# Fitting an antibody to a SUKH-1 protein

An arginine on a helix, with a tyrosine beside it, gives this site its character: a positive charge next to an aromatic ring. The target is the SMI1/KNR4 family protein SUKH-1 from Janthinobacterium, and the binder is an antibody Fv. All structures and outcomes are computed rather than measured, with each verdict resting on a modelled interface.

Target: MRLAPVIAAVAPYWRASPGATPASLAAIEQAMGLPLPPDLHDFLCWSDGGAGDVDGQSLSLWPARELVALNGAYQLQRYLGGQCLGIGSDGGPLCLLLDYRAGATPALAYVNFGDLDPAEVRVIAPAFGEGMALLAAGLRLD

Starting design: VH: QVQLVQSGAEVKKPGASVKVSCKASGYTFTTFYTHWVRQAPGQGLEWMGYIFPSWGITKYNEKFRGKATMTSDTSASTAYMELSSLRSDDTAVYYCAREDEDSSALLYWGQGTTVTVSS VL: DIVMTQSPSTLSASVGDRVTITCKASQDIKNFLAWYQQKPGKAPKLLISDASNLSSGVPSRFSGSGSGTEFTLTISSLQPDDFATYFCQQDRSMSLTFGQGTKLEIK

Co-folded model of the target and the binder:
């Protein structure tokens, strides 16, 4: 999915931050051993993390400089395996993550921080950009 | 330099409640799970639950659901565990502990708080 | 719940002995196992994480092995400071469970 339509769908609801540098994104890939998909890469270059609210459902993405540390703090790879990358939350119990288990393009998914089990991961969409567009259109996480 | 300092010993009567504090220093309190562990006299270690202070995410061992309440004050870097409706078999040492950085093994422990429940 | 069972419950040994403590898990926990030492009146001290990773500052006479459901803690040459109670603990689940403990006593 091209990023411009995703940004257009998300931007009305999004409190953006200054974009991340490509160097900071490359550091994540090196530390985690996972390639960032182009749509997430470009999104973070537009807004380095940020927060949004659609119909009372809060969403946040972590800034690039905190991604590695927060994945460690939540023990995400320990319990979900090395084929995942946490990228944000709903400001409450739900973790937003990329799920690399199905192939080279990771899905956008979520899991409860209190129940970190691979079987409890729920897919939102086959790609980050598609998932963000669905959330901006009002998809509820439950 | 990581340190967990617990509140002092408590003597309580049956039916009362007690709130144990665990003040953290030397690390970013809000980004680590804080666990609570019980040890009755002459007995082994029993996991009670944890709190993740950033969003107040808690999980309880089912045995302590309704008995224990875990909270935190992020501005004071302090975790709390409250026991309600105390009984004599709640007499134990209660520990707070912080996880290792690479596992949920408990690397840093508070000194323990003895709670004695007697008539 | 993942049940952790230690054996023996009590072990009598002499300074210089090689001692082995066993921990069995009720289900596969991979290498997600920790060992603790506890002396009377003191908090537990982490010895080993992930079945075999020695915690910083722990003497090299301590070693851990095993995976899946069976694990061992070995003290290669027992010292006077090693008389204590030892606990295993699984962290395969974030709902931690401990073994019942093994008391290591002087013979």
């Amino acid at each position: 999915m091209r990023l411009a339509p995703v940004i257009a769908a998300v931007a009305p609801y999004w409190r953006a931050s200054p974009g991340a540098t490509p160097a900071s994104l490359a550091a994540i890939e090196q530390a985690m051993g996972l390639p960032l998909p182009p749509d997430l890469h470009d999104f973070l270059c537009w807004s380095d993390g940020g927060a949004g609210d659609v119909d009372g459902q809060s969403l946040s993405l972590w800034p690039a400089r905190e991604l590695v540390a927060l994945n460690g703090a939540y023990q995400l790879q320990r319990y979900l395996g090395g084929q995942c990358l946490g990228i944000g939350s709903d400001g409450g119990p739900l973790c937003l993550l990329l799920d690399y288990r199905a192939g080279a393009t990771p899905a956008l998914a979520y899991v409860n921080f209190g129940d970190l089990d691979p079987a409890e991961v729920r897919v939102i969409a086959p790609a980050f950009g598609e998932g963000m567009a669905l959330l901006a259109a009002g998809l509820r996480l439950d | 330099q990581v340190q967990l300092v617990q509140s002092g010993a408590e003597v309580k009567k049956p039916g009362a409640s007690v709130k144990v504090s665990c003040k953290a220093s030397g690390y970013t309190f809000t980004t680590f799970y804080t666990h609570w562990v019980r040890q009755a006299p002459g007995q082994g270690l029993e996991w009670m639950g944890y709190i993740f202070p950033s969003w107040g995410i808690t999980k309880y061992n089912e045995k302590f659901r309704g008995k224990a309440t875990m909270t935190s004050d992020t501005s004071a870097s302090t975790a709390y565990m409250e026991l309600s409706s105390l009984r004599s078999d709640d007499t134990a040492v209660y520990y707070c502990a912080r996880e290792d950085e690479d596992s949920s093994a408990l690397l840093y422990w508070g000194q323990g708080t003895t709670v004695t429940v007697s008539s | 719940d993942i049940v952790m069972t230690q054996s023996p419950s009590t072990l009598s040994a002499s300074v210089g002995d090689r001692v082995t403590i066993t921990c069995k898990a009720s289900q596969d926990i991979k290498n997600f196992l920790a060992w603790y030492q506890q002396k009377p009146g003191k908090a537990p001290k982490l010895l080993i994480s992930d079945a075999s990773n020695l915690s910083s500052g722990v003497p090299s006479r301590f070693s851990g092995s095993g995976s899946g459901t069976e694990f061992t803690l070995t003290i290669s040459s027992l010292q006077p400071d090693d008389f204590a109670t030892y606990f295993c603990q699984q962290d395969r689940s974030m709902s931690l469970t401990f073994g019942q403990g093994t008391k290591l006593e002087i013979k």

Binder residues are marked HC (heavy chain) or LC (light chain) and numbered sequentially along each chain. Each mutant is made from the working design, the best so far, and compared with it.

## Mutant 1

Problem: The claim is that HC Tyr33→Asp with LC Phe32→Gln improves predicted binding. Agree or disagree?

Solution: Disagree; it is predicted to bind worse. In the starting design, HC Tyr33 in CDR-H1 grazes target Tyr74 and Phe113, while LC Phe32 in CDR-L1 rests against target Arg78. Both rings give way to smaller polar groups, and the mutant cannot be placed reliably on the target. Either replacement could be responsible.

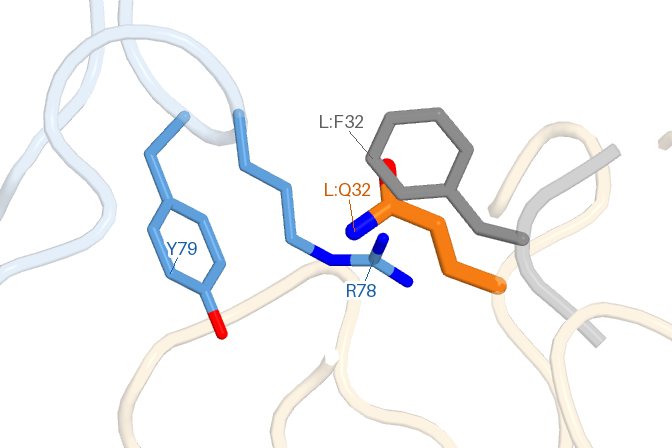
LC Phe32→Gln beside target Arg78 and Tyr79, with the old side chain gray, the new one orange and target residues blue. In every panel, a dashed line is a polar contact in that particular model; a bond that most other predictions lack is treated as absent in the text.

## Mutant 2

Problem: Up, down or flat: where does HC Lys59→Gly with HC Asp102→Thr send predicted binding?

Solution: Down. HC Lys59 in CDR-H2 just reaches target Gly114, and HC Asp102 in CDR-H3 makes a backbone hydrogen bond to target Arg78. Glycine may loosen its loop, and threonine removes a negative charge near the arginine, but the mutant's position is too uncertain to support either explanation.

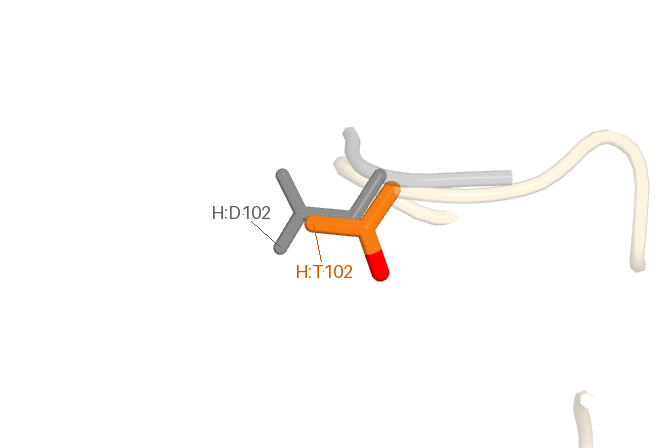
A close view of HC Asp102→Thr, with no target residue near enough to draw.

## Mutant 3

Problem: Would you keep or drop LC Phe32→Gln on its own?

Solution: Drop it; predicted binding suffers, and no dependable bound arrangement emerges. This replacement is therefore harmful even with HC Tyr33 intact. An aromatic ring offers a broad face to an arginine's flat, charged end, and glutamine probably cannot support target Arg78 in the same way.

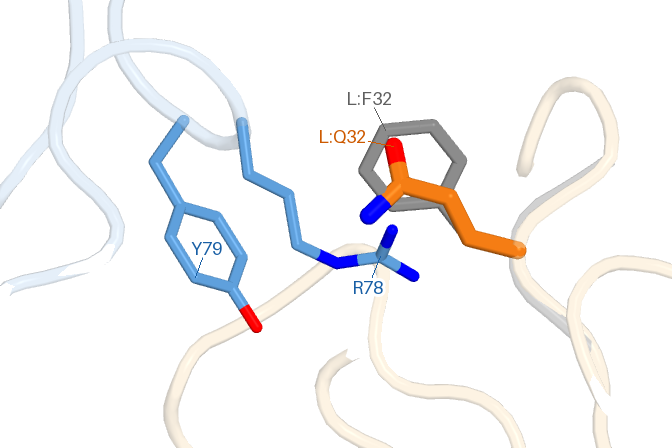
LC Phe32→Gln overlaid on the earlier design's pose, next to target Arg78 and Tyr79.

## Mutant 4

Problem: What is the predicted effect of LC Phe32→Met with LC Asp50→Thr?

Solution: Negative. Both original residues engage target Arg78, LC Phe32 through packing and LC Asp50 in CDR-L2 through a salt bridge. Methionine is hydrophobic but has no ring, and threonine has no charge. Poorer support for the arginine is a plausible cause, although the new contacts are uncertain and the replacements cannot be judged separately.

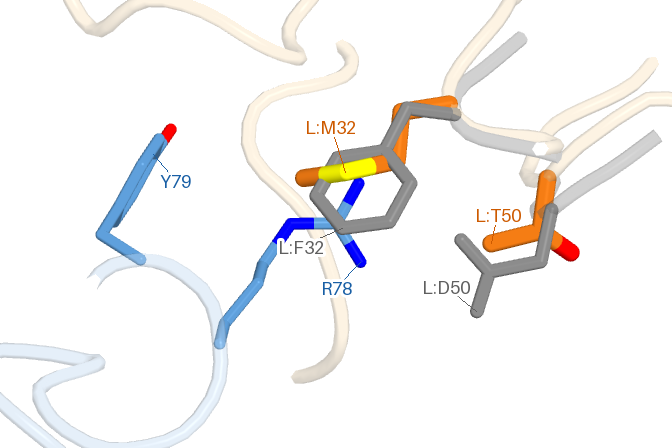
LC Phe32→Met and LC Asp50→Thr near target Arg78 and Tyr79.

## Mutant 5

Problem: HC Ser103→Lys with HC Ser104→Thr makes a better predicted binder than the working design. Agree or disagree?

Solution: Disagree; modelled binding is weaker, so the start remains the working design. In CDR-H3, HC Ser103 makes a backbone hydrogen bond to target Gln75, and HC Ser104 hydrogen-bonds to target Tyr79. The mutant has no trustworthy placement. Lysine may be repelled by nearby target Arg78, though an effect of threonine cannot be excluded.

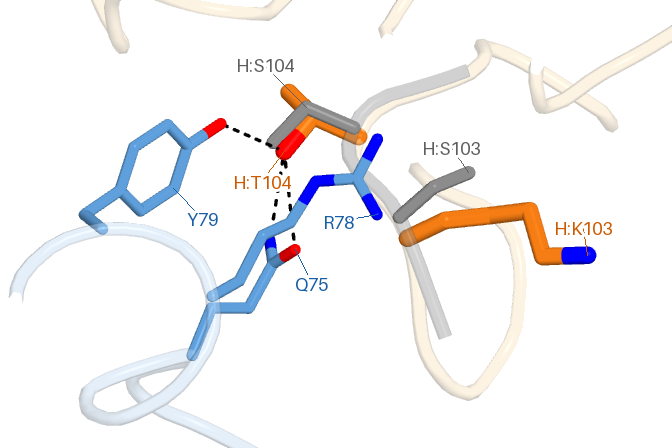
HC Ser103→Lys and HC Ser104→Thr with target Gln75, Arg78 and Tyr79.

## Mutant 6

Problem: Does HC Trp55→Asp move predicted binding up or down, or leave it flat?

Solution: Up, by a large margin, and this becomes the working design. HC Trp55 in CDR-H2 lies against target Tyr74, Gly91 and Gly92. Aspartate gives up the glycine contacts but still touches Tyr74 and now hydrogen-bonds to it, a natural role for a carboxylate beside a tyrosine hydroxyl.

Its neighbors gain packing too: HC Tyr33 against target Tyr74, HC Phe52 against target Ala73, and HC Ile57 against target Gly92. This suggests that the bulky tryptophan keeps the surrounding loops from settling onto the surface.

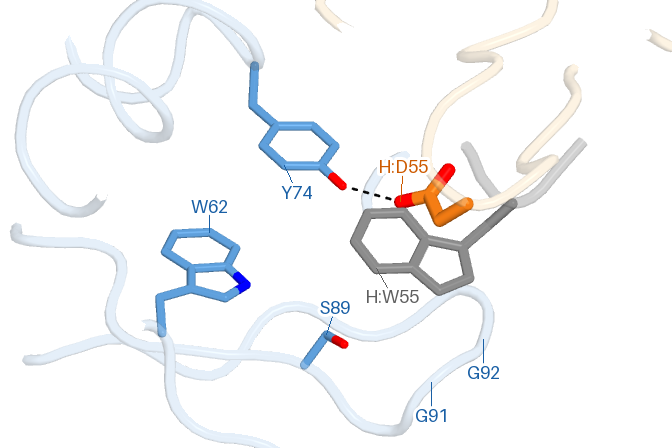
HC Trp55→Asp among target Trp62, Tyr74, Ser89, Gly91 and Gly92.

## Mutant 7

Problem: Would you keep or drop HC Thr31→Leu with HC Ser54→Tyr?

Solution: Keep it; predicted binding improves, and both replacements join the working design. In CDR-H1, HC Thr31 only brushes target Ala73, whereas the longer leucine sits against it. In CDR-H2, HC Ser54 has no lasting contact, but tyrosine leans on target Leu70 and hydrogen-bonds to target Glu66. HC Asp55 loses its packing against target Tyr74. Wider coverage of the helix probably outweighs that loss, though neither replacement can take the credit alone.

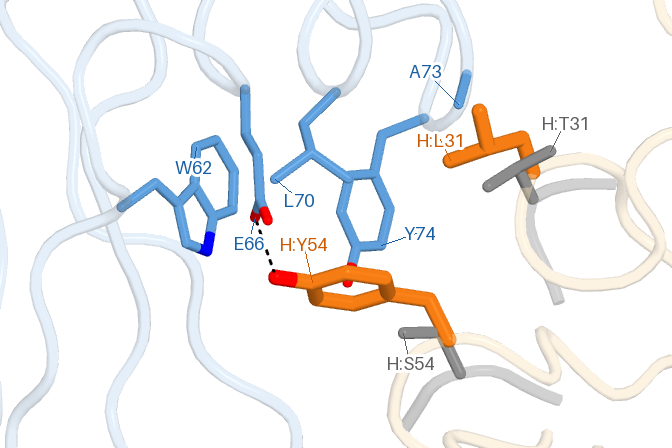
HC Thr31→Leu and HC Ser54→Tyr with target Trp62, Glu66, Leu70, Ala73 and Tyr74.

## Mutant 8

Problem: What verdict describes the predicted effect of HC Phe52→Met with LC Ser93→Met?

Solution: Neutral, so neither is carried forward. Methionine at HC 52 in CDR-H2 covers target Ala73 and Tyr74 as phenylalanine does. In CDR-L3, LC Ser93 skims target Tyr79, while methionine reaches target Leu116 and Asp117. Meanwhile, HC Ser103 gains packing against target Arg78, and HC Asp102 loses its backbone hydrogen bond to that residue. The gains and losses may cancel.

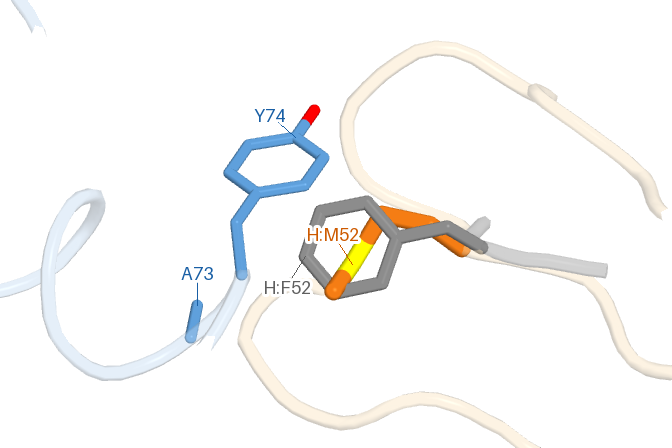
HC Phe52→Met beside target Ala73 and Tyr74.

## Mutant 9

Problem: The claim is that HC Ile57→Leu beats the working design in predicted binding. Agree or disagree?

Solution: Disagree; it is about equal, and isoleucine stays. HC Ile57 in CDR-H2 contacts target Gly92 and Phe113. Leucine, the same size but branched differently, retains only Phe113. Hydrophobic contact with that ring appears sufficient here.

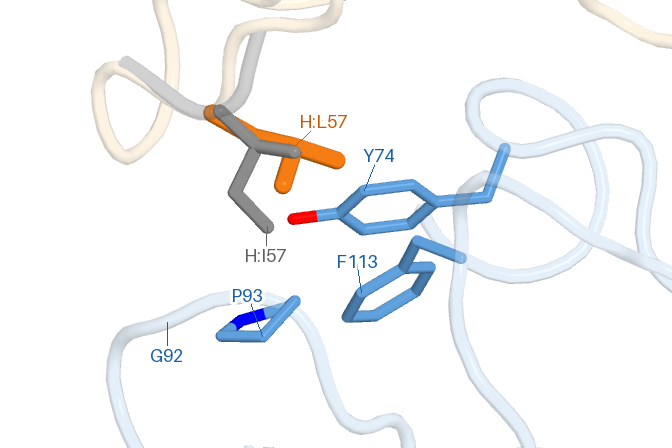
HC Ile57→Leu with target Tyr74, Gly92, Pro93 and Phe113.

## Mutant 10

Problem: Up, down or flat: how does HC Ser103→Asn with LC Met94→Leu affect computed binding?

Solution: Flat, leaving the working design unchanged. HC Asn103 preserves the backbone hydrogen bond to target Gln75 and adds packing against target Arg78. At LC 94 in CDR-L3, leucine meets target Tyr79 as methionine does, a conservative hydrophobic exchange. The added contact brings no evident benefit.

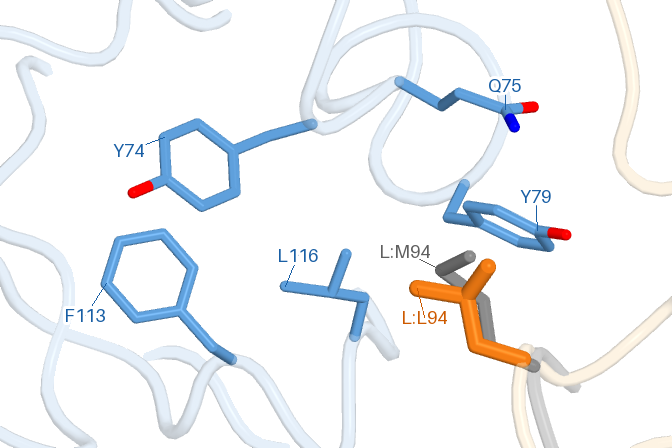
LC Met94→Leu among target Tyr74, Gln75, Tyr79, Phe113 and Leu116.

## Mutant 11

Problem: Is HC Ile57→Leu with HC Glu99→Asn one to keep or to drop?

Solution: Keep it; binding is expected to improve, and the working design takes both replacements. HC Leu57 exchanges target Gly92 for Tyr74 while retaining Phe113. In CDR-H3, HC Glu99 hydrogen-bonds to target Gln75, which the shorter, neutral asparagine hardly reaches. Elsewhere, LC Asp91 gains a hydrogen bond to target Tyr79, and LC Met94 settles against target Gln75.

Because leucine alone makes little difference in mutant 9, the gain seems to require asparagine, by itself or together with leucine. Removing the longer, charged glutamate may let the light chain fit more closely.

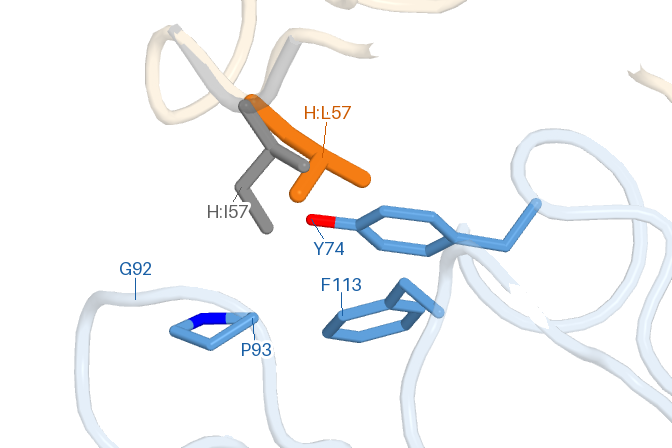
HC Ile57→Leu near target Tyr74, Gly92, Pro93 and Phe113.

## Mutant 12

Problem: What is the effect of HC Ser104→Leu on modelled binding?

Solution: Neutral, so serine stays. HC Ser104 hydrogen-bonds to target Gln75 and Tyr79, and leucine packs against the same residues instead. HC Leu57 gains target Pro93, and LC Met94 trades target Gln75 for Gly114 and Leu116, while LC Asp91 loses its recently added hydrogen bond to target Tyr79. New packing seems to compensate for the lost polar contacts.

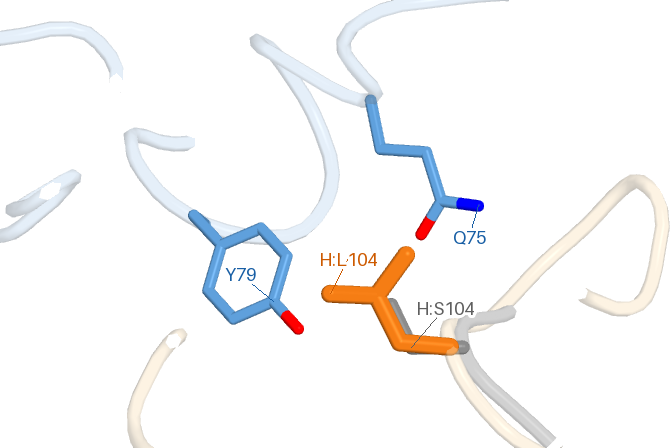
HC Ser104→Leu beside target Gln75 and Tyr79.

## Mutant 13

Problem: HC Tyr54→His with LC Ser93→Thr gives stronger predicted binding. Agree or disagree?

Solution: Disagree; it is roughly level, and neither is adopted. HC His54 retains tyrosine's contact with target Leu70 but lacks the hydrogen bond to target Glu66. LC Thr93, like serine, only grazes target Tyr79. A ring against Leu70 may therefore matter more than the bond to Glu66.

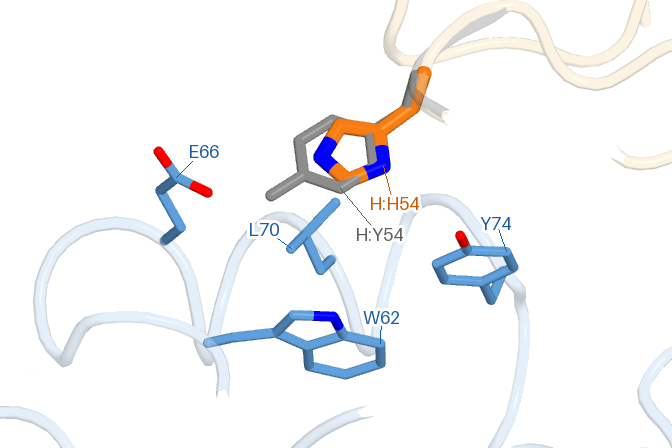
HC Tyr54→His with target Trp62, Glu66, Leu70 and Tyr74.

## Mutant 14

Problem: With HC Ser103→Asn and LC Phe32→Trp, is predicted binding up, down or flat?

Solution: Flat, and the working design stands. LC Trp32 covers target Arg78 and Tyr79 as phenylalanine does, consistent with a preference for an aromatic face. HC Asn103 keeps the backbone bond to target Gln75 and adds contact with Arg78. HC Tyr54 gains packing against target Glu66, but hydrogen bonds are lost from HC Ser104 to target Gln75 and from LC Asp91 to target Tyr79.

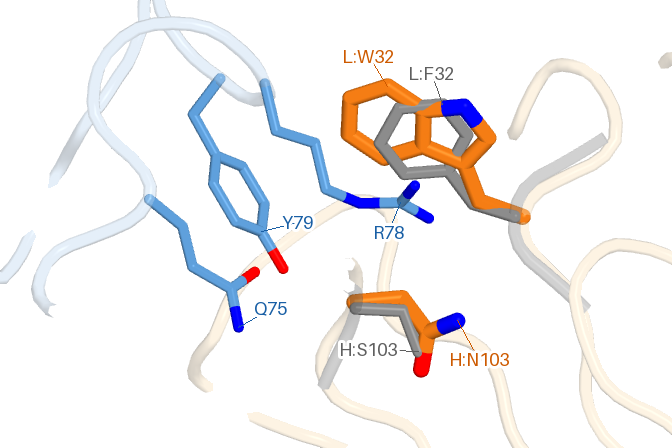
LC Phe32→Trp and HC Ser103→Asn near target Gln75, Arg78 and Tyr79.

## Mutant 15

Problem: Would you keep or drop HC Ser103→Asn with LC Ser93→Thr?

Solution: Either way; predicted binding hardly shifts, so the serines remain. HC Asn103 again holds the backbone bond to target Gln75 and rests against target Arg78, while LC Thr93 stays at the fringe of target Tyr79. These small polar exchanges appear well tolerated.

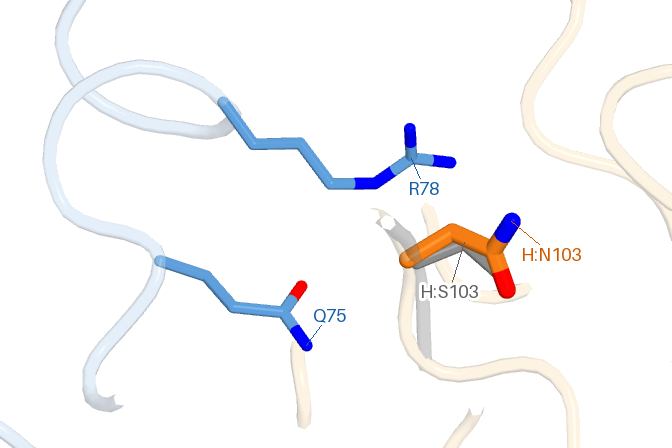
HC Ser103→Asn beside target Gln75 and Arg78.

## What this target wants

The best design overall is mutant 11, predicted to bind far better than the start, with a confidently modelled interface. It carries HC Thr31→Leu, Ser54→Tyr, Trp55→Asp, Ile57→Leu and Glu99→Asn, with the light chain unchanged.

Final design: VH: QVQLVQSGAEVKKPGASVKVSCKASGYTFTLFYTHWVRQAPGQGLEWMGYIFPYDGLTKYNEKFRGKATMTSDTSASTAYMELSSLRSDDTAVYYCARNDEDSSALLYWGQGTTVTVSS VL: DIVMTQSPSTLSASVGDRVTITCKASQDIKNFLAWYQQKPGKAPKLLISDASNLSSGVPSRFSGSGSGTEFTLTISSLQPDDFATYFCQQDRSMSLTFGQGTKLEIK

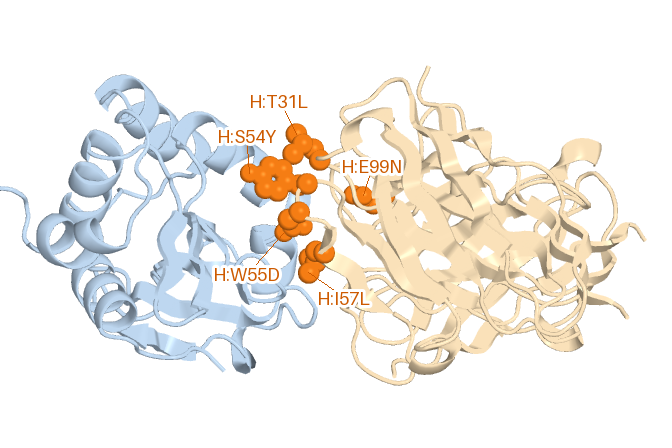
The whole final complex, with the target pale blue, the binder pale orange and side chains that differ from the start as orange spheres.

Around target Arg78 and Tyr79, the predictions favor an aromatic residue at LC 32, with LC Asp50 and Asp91 supplying salt bridges to the arginine. CDR-H3 adds backbone hydrogen bonds from HC 102 and 103. Serine or leucine suits HC 104, and methionine or leucine suits LC 94.

Around target Tyr74, they favor a small hydrogen-bond acceptor, aspartate, at HC 55, surrounded by hydrophobic or aromatic side chains at HC 33, 52 and 57. Leucine at HC 31 and a ring at HC 54 extend the contact to target Ala73 and Leu70. Alongside HC Leu57, asparagine is preferred to glutamate at HC 99, while HC Lys59 hydrogen-bonds to the backbone of target Gly114.

The clearest things to avoid are tryptophan at HC 55 and glutamine at LC 32. Lysine at HC 103 and the loss of HC Tyr33, HC Lys59, HC Asp102 or LC Asp50 also deserve caution, although each appears only in a pair of replacements. Extra packing from HC 103 or LC 93 brings no predicted gain in the combinations tried.